# Designing a Helical Binder for an ABM Domain-Containing Protein

The target was an ABM domain-containing protein from Actinomycetes, and the binder a minibinder of 82 residues. The site posed a mixed chemical problem. Greasy side chains lay beside glycines that offered little to hold, a proline-bearing loop, and a strand carrying both acidic and basic groups. A binder had to cover the greasy parts while satisfying the polar ones. Structures and binding effects alike were computed by a prediction model; they are reasonable guesses, not measurements.

Target sequence: MSEVIVVATISPKPGEEQAVRDAVLAAIPEVHGEPGCGKYALHEATGDSTDLVMIERWESFEALATHGGAPALTELGKKIRPLLAGPLDVKTFSPVPAGDANKGAI

Starting binder sequence: DAEEELRLFEKQFLDYRKQIEKQVKREAKNPEERRKVKKQAFQVFFSYFFGDILDVIDEVKDPKLKKKLKKLKDDNEAYLEQ

The predicted pose of the binder on its target:
Amino acid sequence: MSEVIVVATISPKPGEEQAVRDAVLAAIPEVHGEPGCGKYALHEATGDSTDLVMIERWESFEALATHGGAPALTELGKKIRPLLAGPLDVKTFSPVPAGDANKGAI
Amino acid sequence: DAEEELRLFEKQFLDYRKQIEKQVKREAKNPEERRKVKKQAFQVFFSYFFGDILDVIDEVKDPKLKKKLKKLKDDNEAYLEQ
Repeated sequence: MSEVIVVATISPKPGEEQAVRDAVLAAIPEVHGEPGCGKYALHEATGDSTDLVMIERWESFEALATHGGAPALTELGKKIRPLLAGPLDVKTFSPVPAGDANKGAI
Repeated sequence: DAEEELRLFEKQFLDYRKQIEKQVKREAKNPEERRKVKKQAFQVFFSYFFGDILDVIDEVKDPKLKKKLKKLKDDNEAYLEQ
């Protein structure tokens, strides 16, 4: 019922940055085809950090949970888990829409 | 080292459990829905963070680490059924 926003921070091991980035990029088209995917957009840190951030919008918590078990994510996880410096930081949020519909929501 | 990895794993698990409890308060109206939301939330978590490590506990050679991982697995299973 309520949309869910996800901010997932991905931290590659030193030397694995490109391999992680490429693997994540390759998974994106399939994730965009998953039920209830409203947004799944990769971001790079702008400073010295090599962290990647996925910013996501899912139609419902059920859609997010389905994504969590879907092939695109489970196969990506197999590829990148040994390349990461530590566990992903996954935070979920409820939208608080305000003002202009486009500017006040992602 | 294995001890540091276990500590980071435990920290992430506890932090994520806090997020799960907020989601449960928003979504679940009764105990059955509470368990459903918890299991759904842990599916996301295990895909990213924990699935491999908890599935291979029996292959862990360090008995101290193995014991800690088994306890964490058992505690998580109990939590999910509440």

## The Pro87 loop and Arg81

The first variant was p.Glu5Lys/p.Phe49Asn/p.Asp52Tyr/p.Lys68Gln, with position 5 on binder helix 1, 49 and 52 on helix 2, and 68 on helix 3. The starting design had no reliable predicted pose, so the old contacts could not be described. On this prediction, the four edits together would make binding stronger, and they became the current lead. Asn49 now packed against the target's Pro87 and Leu88 and hydrogen-bonded to the backbone of Leu88, while Tyr52 covered Gly86 and Pro87. Lys5 sat near the target's Lys13, a like charge, and Gln68 made no lasting contact. An aromatic ring suits a proline surface, which may have helped, but the edits were not separated.

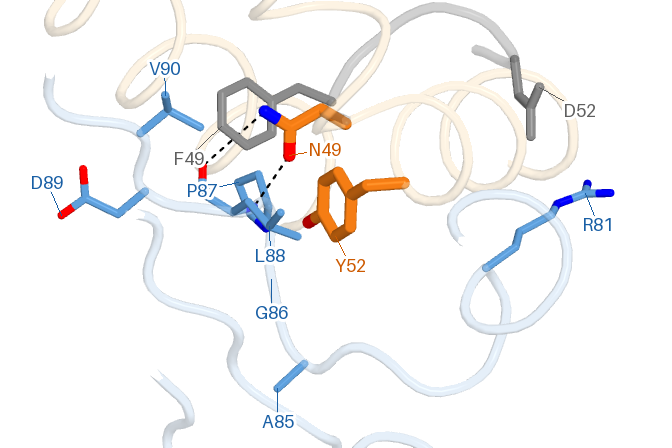
Close-up of p.Phe49Asn and p.Asp52Tyr, with old side chains in gray, new ones in orange, and target residues including Gly86, Pro87 and Leu88 in blue. Each close-up shows one of several predicted models, with close polar atoms joined by dashes; some don't hold up in repeat predictions, and the text doesn't count them.

The next variant was p.Gly51Ala, on helix 2, where the glycine only grazed the target's Gly77 and Arg81. It was evaluated for its predicted effect on binding, and the call was favorable; Ala51 was carried forward. The alanine packed against both residues, although binder Leu54 and Asp58 lost their contacts with Arg81. The likely gain was a methyl group's worth of contact at little cost in bulk.

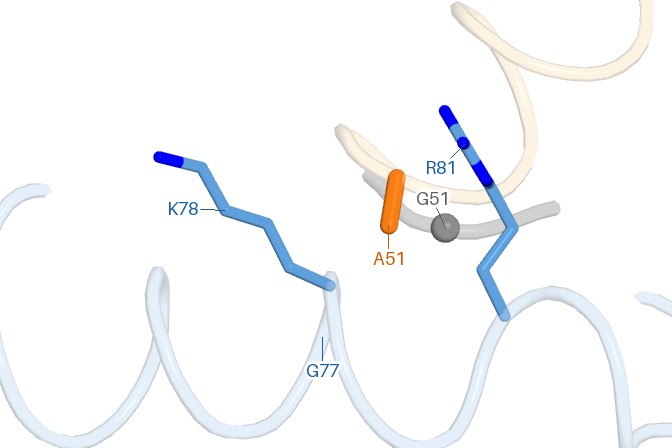
Close-up of p.Gly51Ala beside the target's Gly77, Lys78 and Arg81.

## From the Phe61 patch to the loop

Further along helix 2, binder Val44 packed on the target's Phe61 and Leu64. The edit was p.Val44Ile. The predicted change in binding was an increase, and Ile44 joined the current lead. It kept both contacts, and the extra carbon probably filled the greasy patch a little better. On helix 1, Gln12 gained a hydrogen bond to the target's Asp89, while Tyr16 lost its packing on Val90 and Gln19 its hydrogen bond to Thr92.

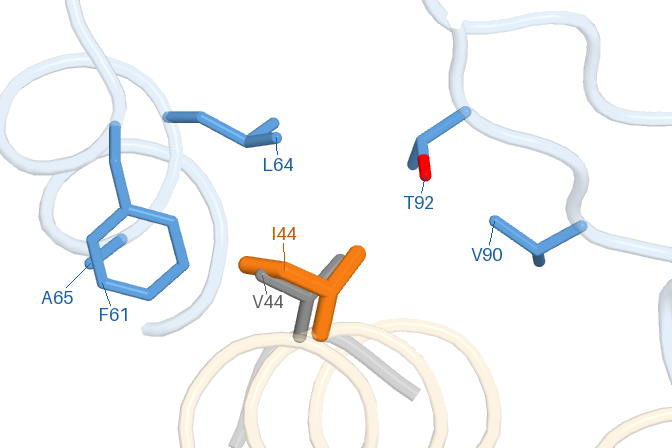
Close-up of p.Val44Ile near the target's Phe61, Leu64, Ala65, Val90 and Thr92.

Attention returned to the loop with p.Tyr52Leu, replacing the ring that packed on the target's Gly86 and Pro87. The annotation for this edit was strongly affinity-reducing, as a prediction, and the current lead kept Tyr52. No dependable pose was predicted, so contacts could not explain the result. Leucine's loss of the broad aromatic surface is one possible reason.

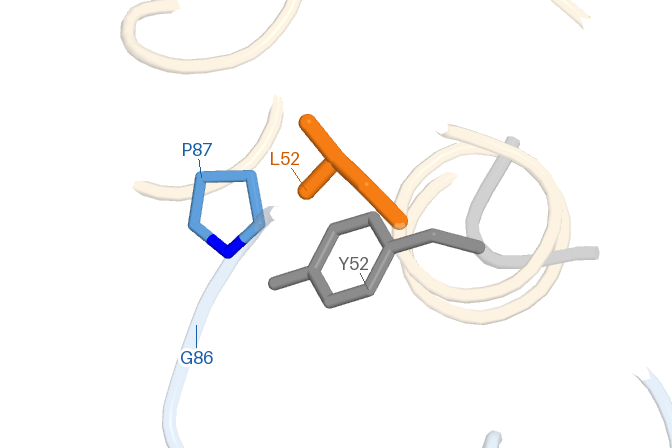
Close-up of p.Tyr52Leu at the target's Gly86 and Pro87.

The variant p.Gln23Leu changed a helix 1 residue that had no lasting contact with the target. On this prediction, the edit would make binding stronger, and Leu23 entered the current lead. It packed on the target's Phe61, a natural match of greasy with greasy. Nearby, binder Asp15 formed a salt bridge with Lys91, though it also lay close to the like-charged Asp89. Gln19 gained a hydrogen bond to the backbone of Val90, while Gln12 lost its contacts with Asp89.

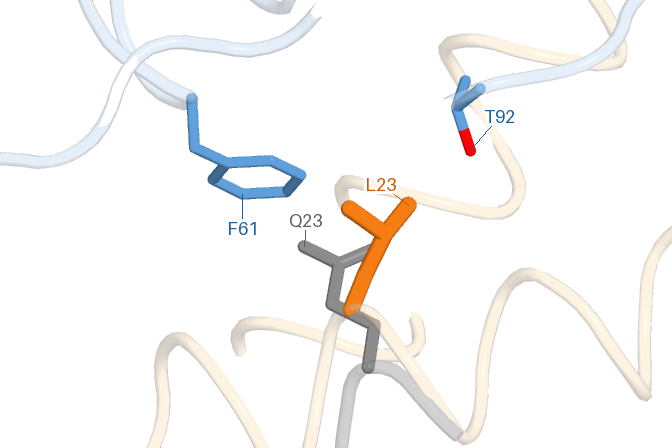
Close-up of p.Gln23Leu with the target's Phe61 and Thr92, the old binder laid onto the new pose.

## The strand, Gly68 and Arg81

The variant p.Glu27Thr/p.Phe45Ile touched two helices. Glu27, on helix 1, had packed on the target's Phe61; Phe45, on helix 2, had packed on Val90 and Thr92. The pair was evaluated for its predicted effect on binding, and the call was strongly unfavorable, so the current lead stood. Thr27 made no steady contact and Ile45 only grazed Val90. Binder Asp15 also lost its salt bridge with Lys91. Both new side chains were smaller, which probably cost contact, but the blame cannot be divided.

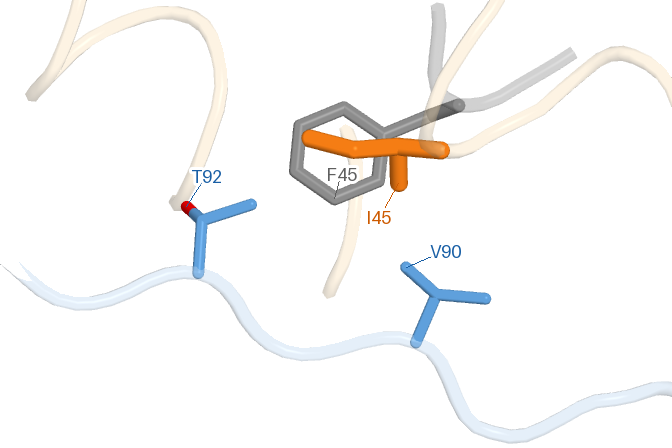
Close-up of p.Phe45Ile near the target's Val90 and Thr92.

In the current lead, helix 2 residue Ser47 packed on the target's Gly68 and hydrogen-bonded to its backbone, while Asp55 packed on Arg81 and formed a salt bridge with it. The variant was p.Ser47His/p.Asp55Gln. The predicted change in binding was a large decrease, and neither edit was kept. His47 retained the hydrogen bond, but Gln55 merely brushed Arg81 and Pro82. A neutral amide cannot replace a carboxylate's charge pairing with arginine, a plausible part of the loss.

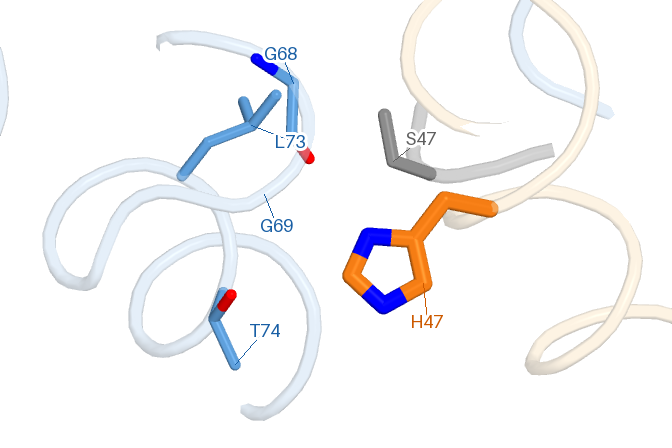
Close-up of p.Ser47His around the target's Gly68, Gly69, Leu73 and Thr74.

The variant p.Ala51Tyr/p.Tyr52Asp altered neighbors on helix 2: Ala51 had packed on the target's Arg81, and Tyr52 on Gly86 and Pro87. The annotation for the pair was strongly affinity-reducing, again a prediction, and the current lead was unchanged. There was no trustworthy pose from which to read contacts. Tyrosine's bulk at position 51 may have been hard to fit, but the edits were not tested apart.

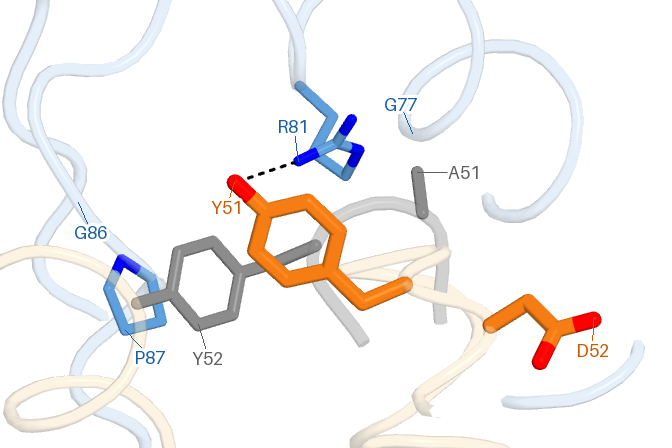
Close-up of p.Ala51Tyr and p.Tyr52Asp with the target's Gly77, Arg81, Gly86 and Pro87.

## Around Phe61

Binder Gln40, on helix 2, packed on the target's Phe61, and the edit was p.Gln40Met. On this prediction, it would make binding much weaker, so Gln40 stayed. Met40 still packed on Phe61 and added Glu62, so the local contacts do not explain the result. Elsewhere, Gln12 lost its hydrogen bond to the backbone of Leu88 and Asp15 its salt bridge with Lys91, which may matter more.

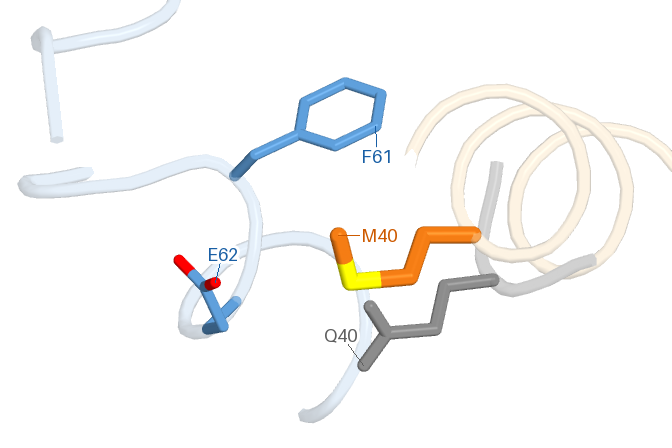
Close-up of p.Gln40Met beside the target's Phe61 and Glu62.

A broader variant was p.Arg26Gln/p.Glu27Arg/p.Phe45Met/p.Ser47Val. Arg26, on helix 1, had hydrogen-bonded to the target's Ser94 and to the backbone of Ser2 and Glu3; Glu27 had packed on Phe61, Phe45 on Val90 and Thr92, and Ser47 on Gly68. The set was evaluated for its predicted effect on binding, and the call was strongly unfavorable. The current lead was retained. Arg27 kept Phe61 and gained a salt bridge with Glu62, but Gln26 and Val47 made no steady contact and Met45 hardly met Thr92. The lost polar contacts probably outweighed the new one, though no single edit can be blamed.

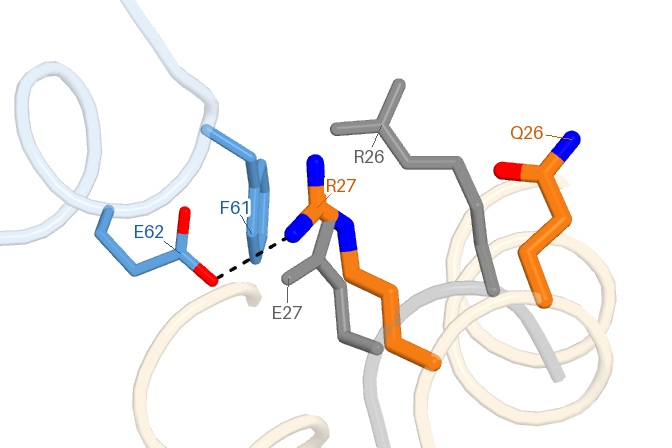
Close-up of p.Arg26Gln and p.Glu27Arg near the target's Phe61 and Glu62, the old binder laid onto the new pose.

Binder Ala41, also on helix 2, packed on the target's Phe61, and the edit was p.Ala41Met. The predicted change in binding was a large decrease, and Ala41 remained. Met41 still packed on Phe61, but Gln12 lost its hydrogen bond to the backbone of Leu88, and Arg26 its contacts with Ser2. The longer side chain may have crowded the helix out of its best position.

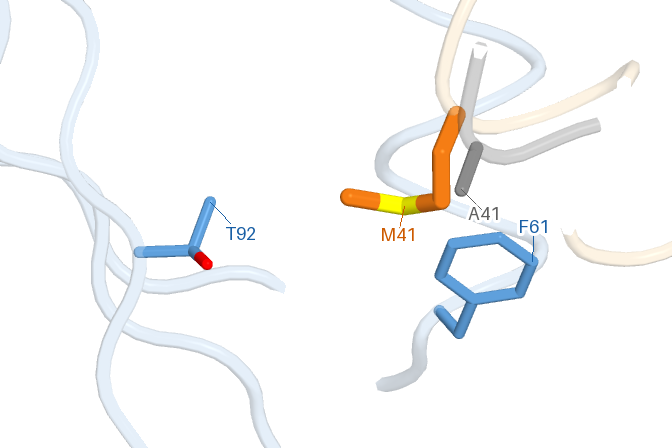
Close-up of p.Ala41Met with the target's Phe61 and Thr92.

The edit p.Val60Thr lay in a binder loop, where the valine had no steady contact with the target. Its annotation was affinity-neutral, as a prediction, and the current lead kept Val60. Thr60 made no steady contact either, which fits a position away from the interface. Several contacts shifted elsewhere without a clear net effect.

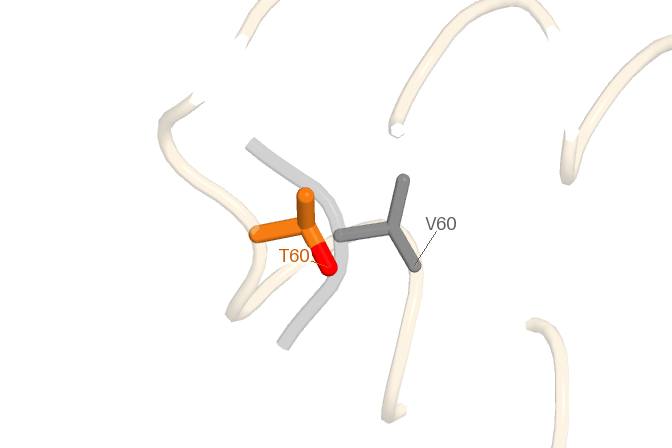
Close-up of p.Val60Thr, the old binder laid onto the new pose, with no target residue close enough to be drawn.

The variant p.Gln12Glu/p.Leu23Ala/p.Ala41Gly/p.Ile44Val spanned both helices. Gln12 had packed on the target's Pro87 and hydrogen-bonded to the backbone of Leu88. Leu23 and Ala41 had packed on Phe61, and Ile44 on Phe61, Leu64 and Ala65. On this prediction, the four edits would make binding much weaker, and none was adopted. Glu12 came close to the like-charged Asp89, Ala23 and Gly41 had no steady contact, and Val44 kept only Leu64. Shrinking the greasy cover over Phe61 was probably costly, but the edits' shares are unknown.

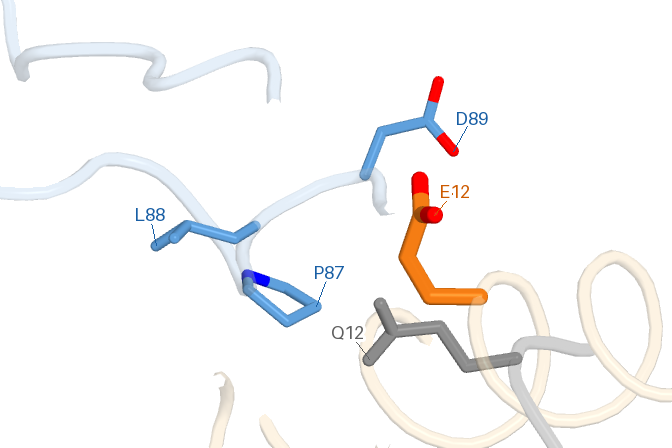
Close-up of p.Gln12Glu near the target's Pro87, Leu88 and Asp89.

## The loop, Arg81 and Ala65

The variant p.Lys5Trp/p.Tyr52Gln paired a helix 1 lysine that had no steady contact with the helix 2 tyrosine on the target's Gly86 and Pro87. It was evaluated for its predicted effect on binding, and the call was favorable; both edits were carried forward. Trp5 packed on Ala85, Gly86 and Pro87, while Gln52 packed on Arg81 and hydrogen-bonded to the backbone of Gly86. The tryptophan may have taken over the aromatic cover that tyrosine had supplied, although the two edits were not isolated.

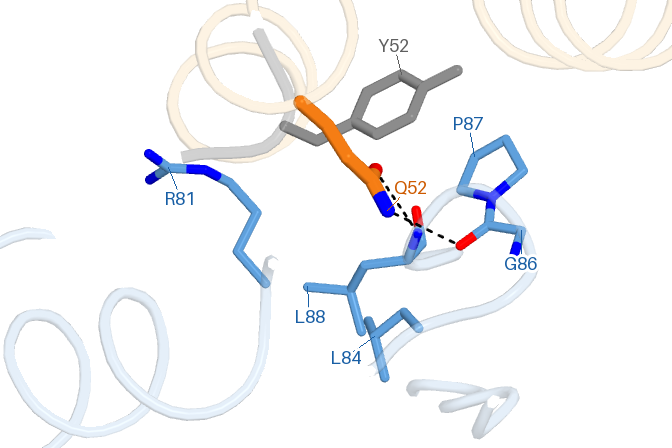
Close-up of p.Tyr52Gln with the target's Arg81, Leu84, Gly86, Pro87 and Leu88.

The variant p.Phe9Thr/p.Leu23Arg/p.Ala51Met/p.Gln52Asn changed two residues on each of the same helices. Phe9 had packed on the target's Pro87, Leu23 on Phe61, Ala51 on Arg81, and Gln52 on Arg81 with a hydrogen bond to the backbone of Gly86. The predicted change in binding was a large decrease, and the current lead was kept. Arg23 still packed on Phe61, but Thr9 only skimmed Pro87, and Met51 and Asn52 made no steady contact. Asparagine's shorter reach may have contributed, but the cause remains shared.

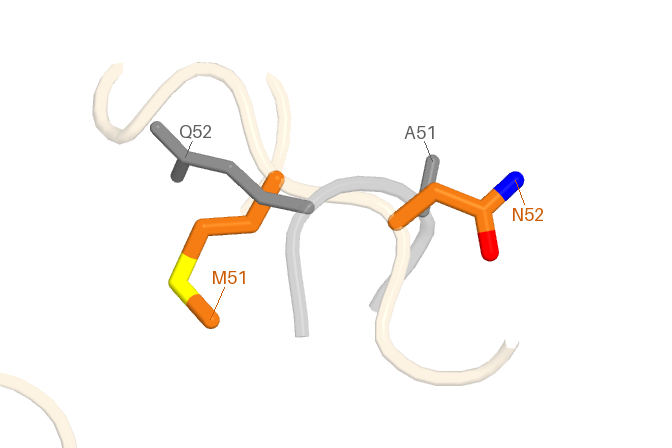
Close-up of p.Gln52Asn and p.Ala51Met, the old binder laid onto the new pose, with no target residue close enough to be drawn.

The variant p.Gln43Met/p.Ser47Lys altered two helix 2 residues that, in the current lead, had no steady contact with the target. The annotation for the pair was affinity-enhancing, as a prediction, and both edits were adopted. Met43 packed on the target's Ala65, a sensible greasy pairing, while Lys47 made only slight contact with Gly68, Gly69 and Thr74. Neither edit was tested alone.

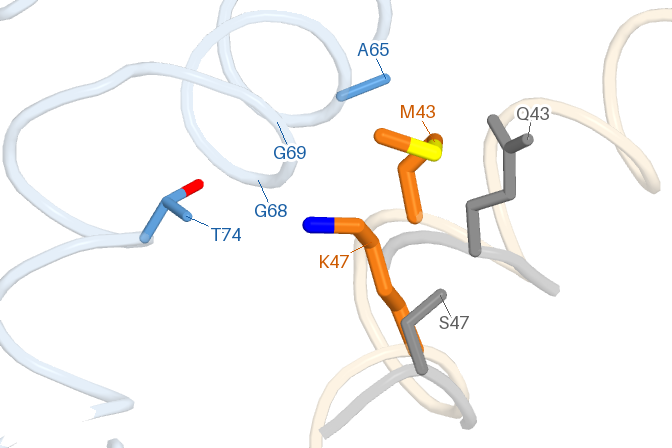
Close-up of p.Gln43Met and p.Ser47Lys near the target's Ala65, Gly68, Gly69 and Thr74.

That last lead was the best design overall, predicted to bind far more strongly than the start and with a confident modelled interface.

Final binder sequence: DAEEWLRLFEKQFLDYRKQIEKLVKREAKNPEERRKVKKQAFMIFFKYNFAQILDVIDEVKDPKLKKQLKKLKDDNEAYLEQ

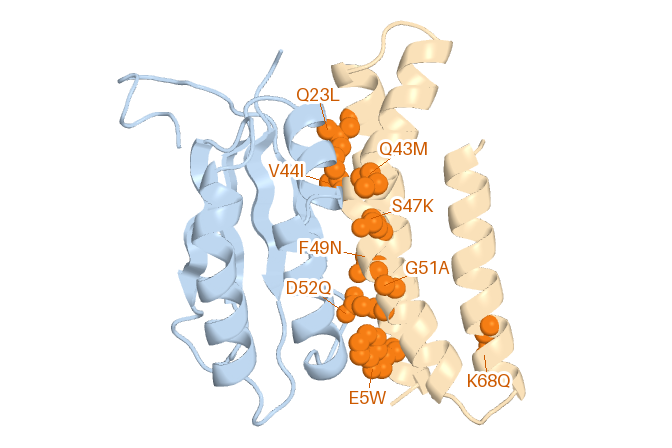
The whole final complex, with the target in pale blue, the binder in pale orange, and side chains that differ from the start as orange spheres.

## What this target wants from a binder

The predictions favored a greasy cover over the target's Phe61, Leu64 and Ala65. Leucine at binder position 23 and isoleucine at 44 each helped when tested alone, and Met43 arrived in a favorable pair. More grease was not always better: methionine at 40 or 41 was strongly unfavorable on its own, so the predictions favored glutamine and alanine there.

At the Pro87 loop, the final design used Trp5, Leu8 and Phe9 for packing, with Asn49 and Gln52 bonding to the target's backbone. Position 52 depended on its surroundings: tyrosine served before Trp5 arrived, glutamine came in with it, and leucine alone did badly. Next to Arg81, small Ala51 was favored over glycine, while larger residues appeared only in unfavorable combinations. Asp55 supplied the opposite charge.

Along the strand, Gln12, Tyr16 and Gln19 bonded to the target's backbone, Asp15 paired with Lys91, and Phe45 packed on Val90 and Thr92. Arg26 held Ser2, Glu3 and Ser94. Replacing Phe45 or Arg26, or putting an acid at position 12 near Asp89, is best avoided, though those warnings rest on combined edits. The broad lesson is to match grease with grease and charge with opposite charge, and to add bulk only where there is room.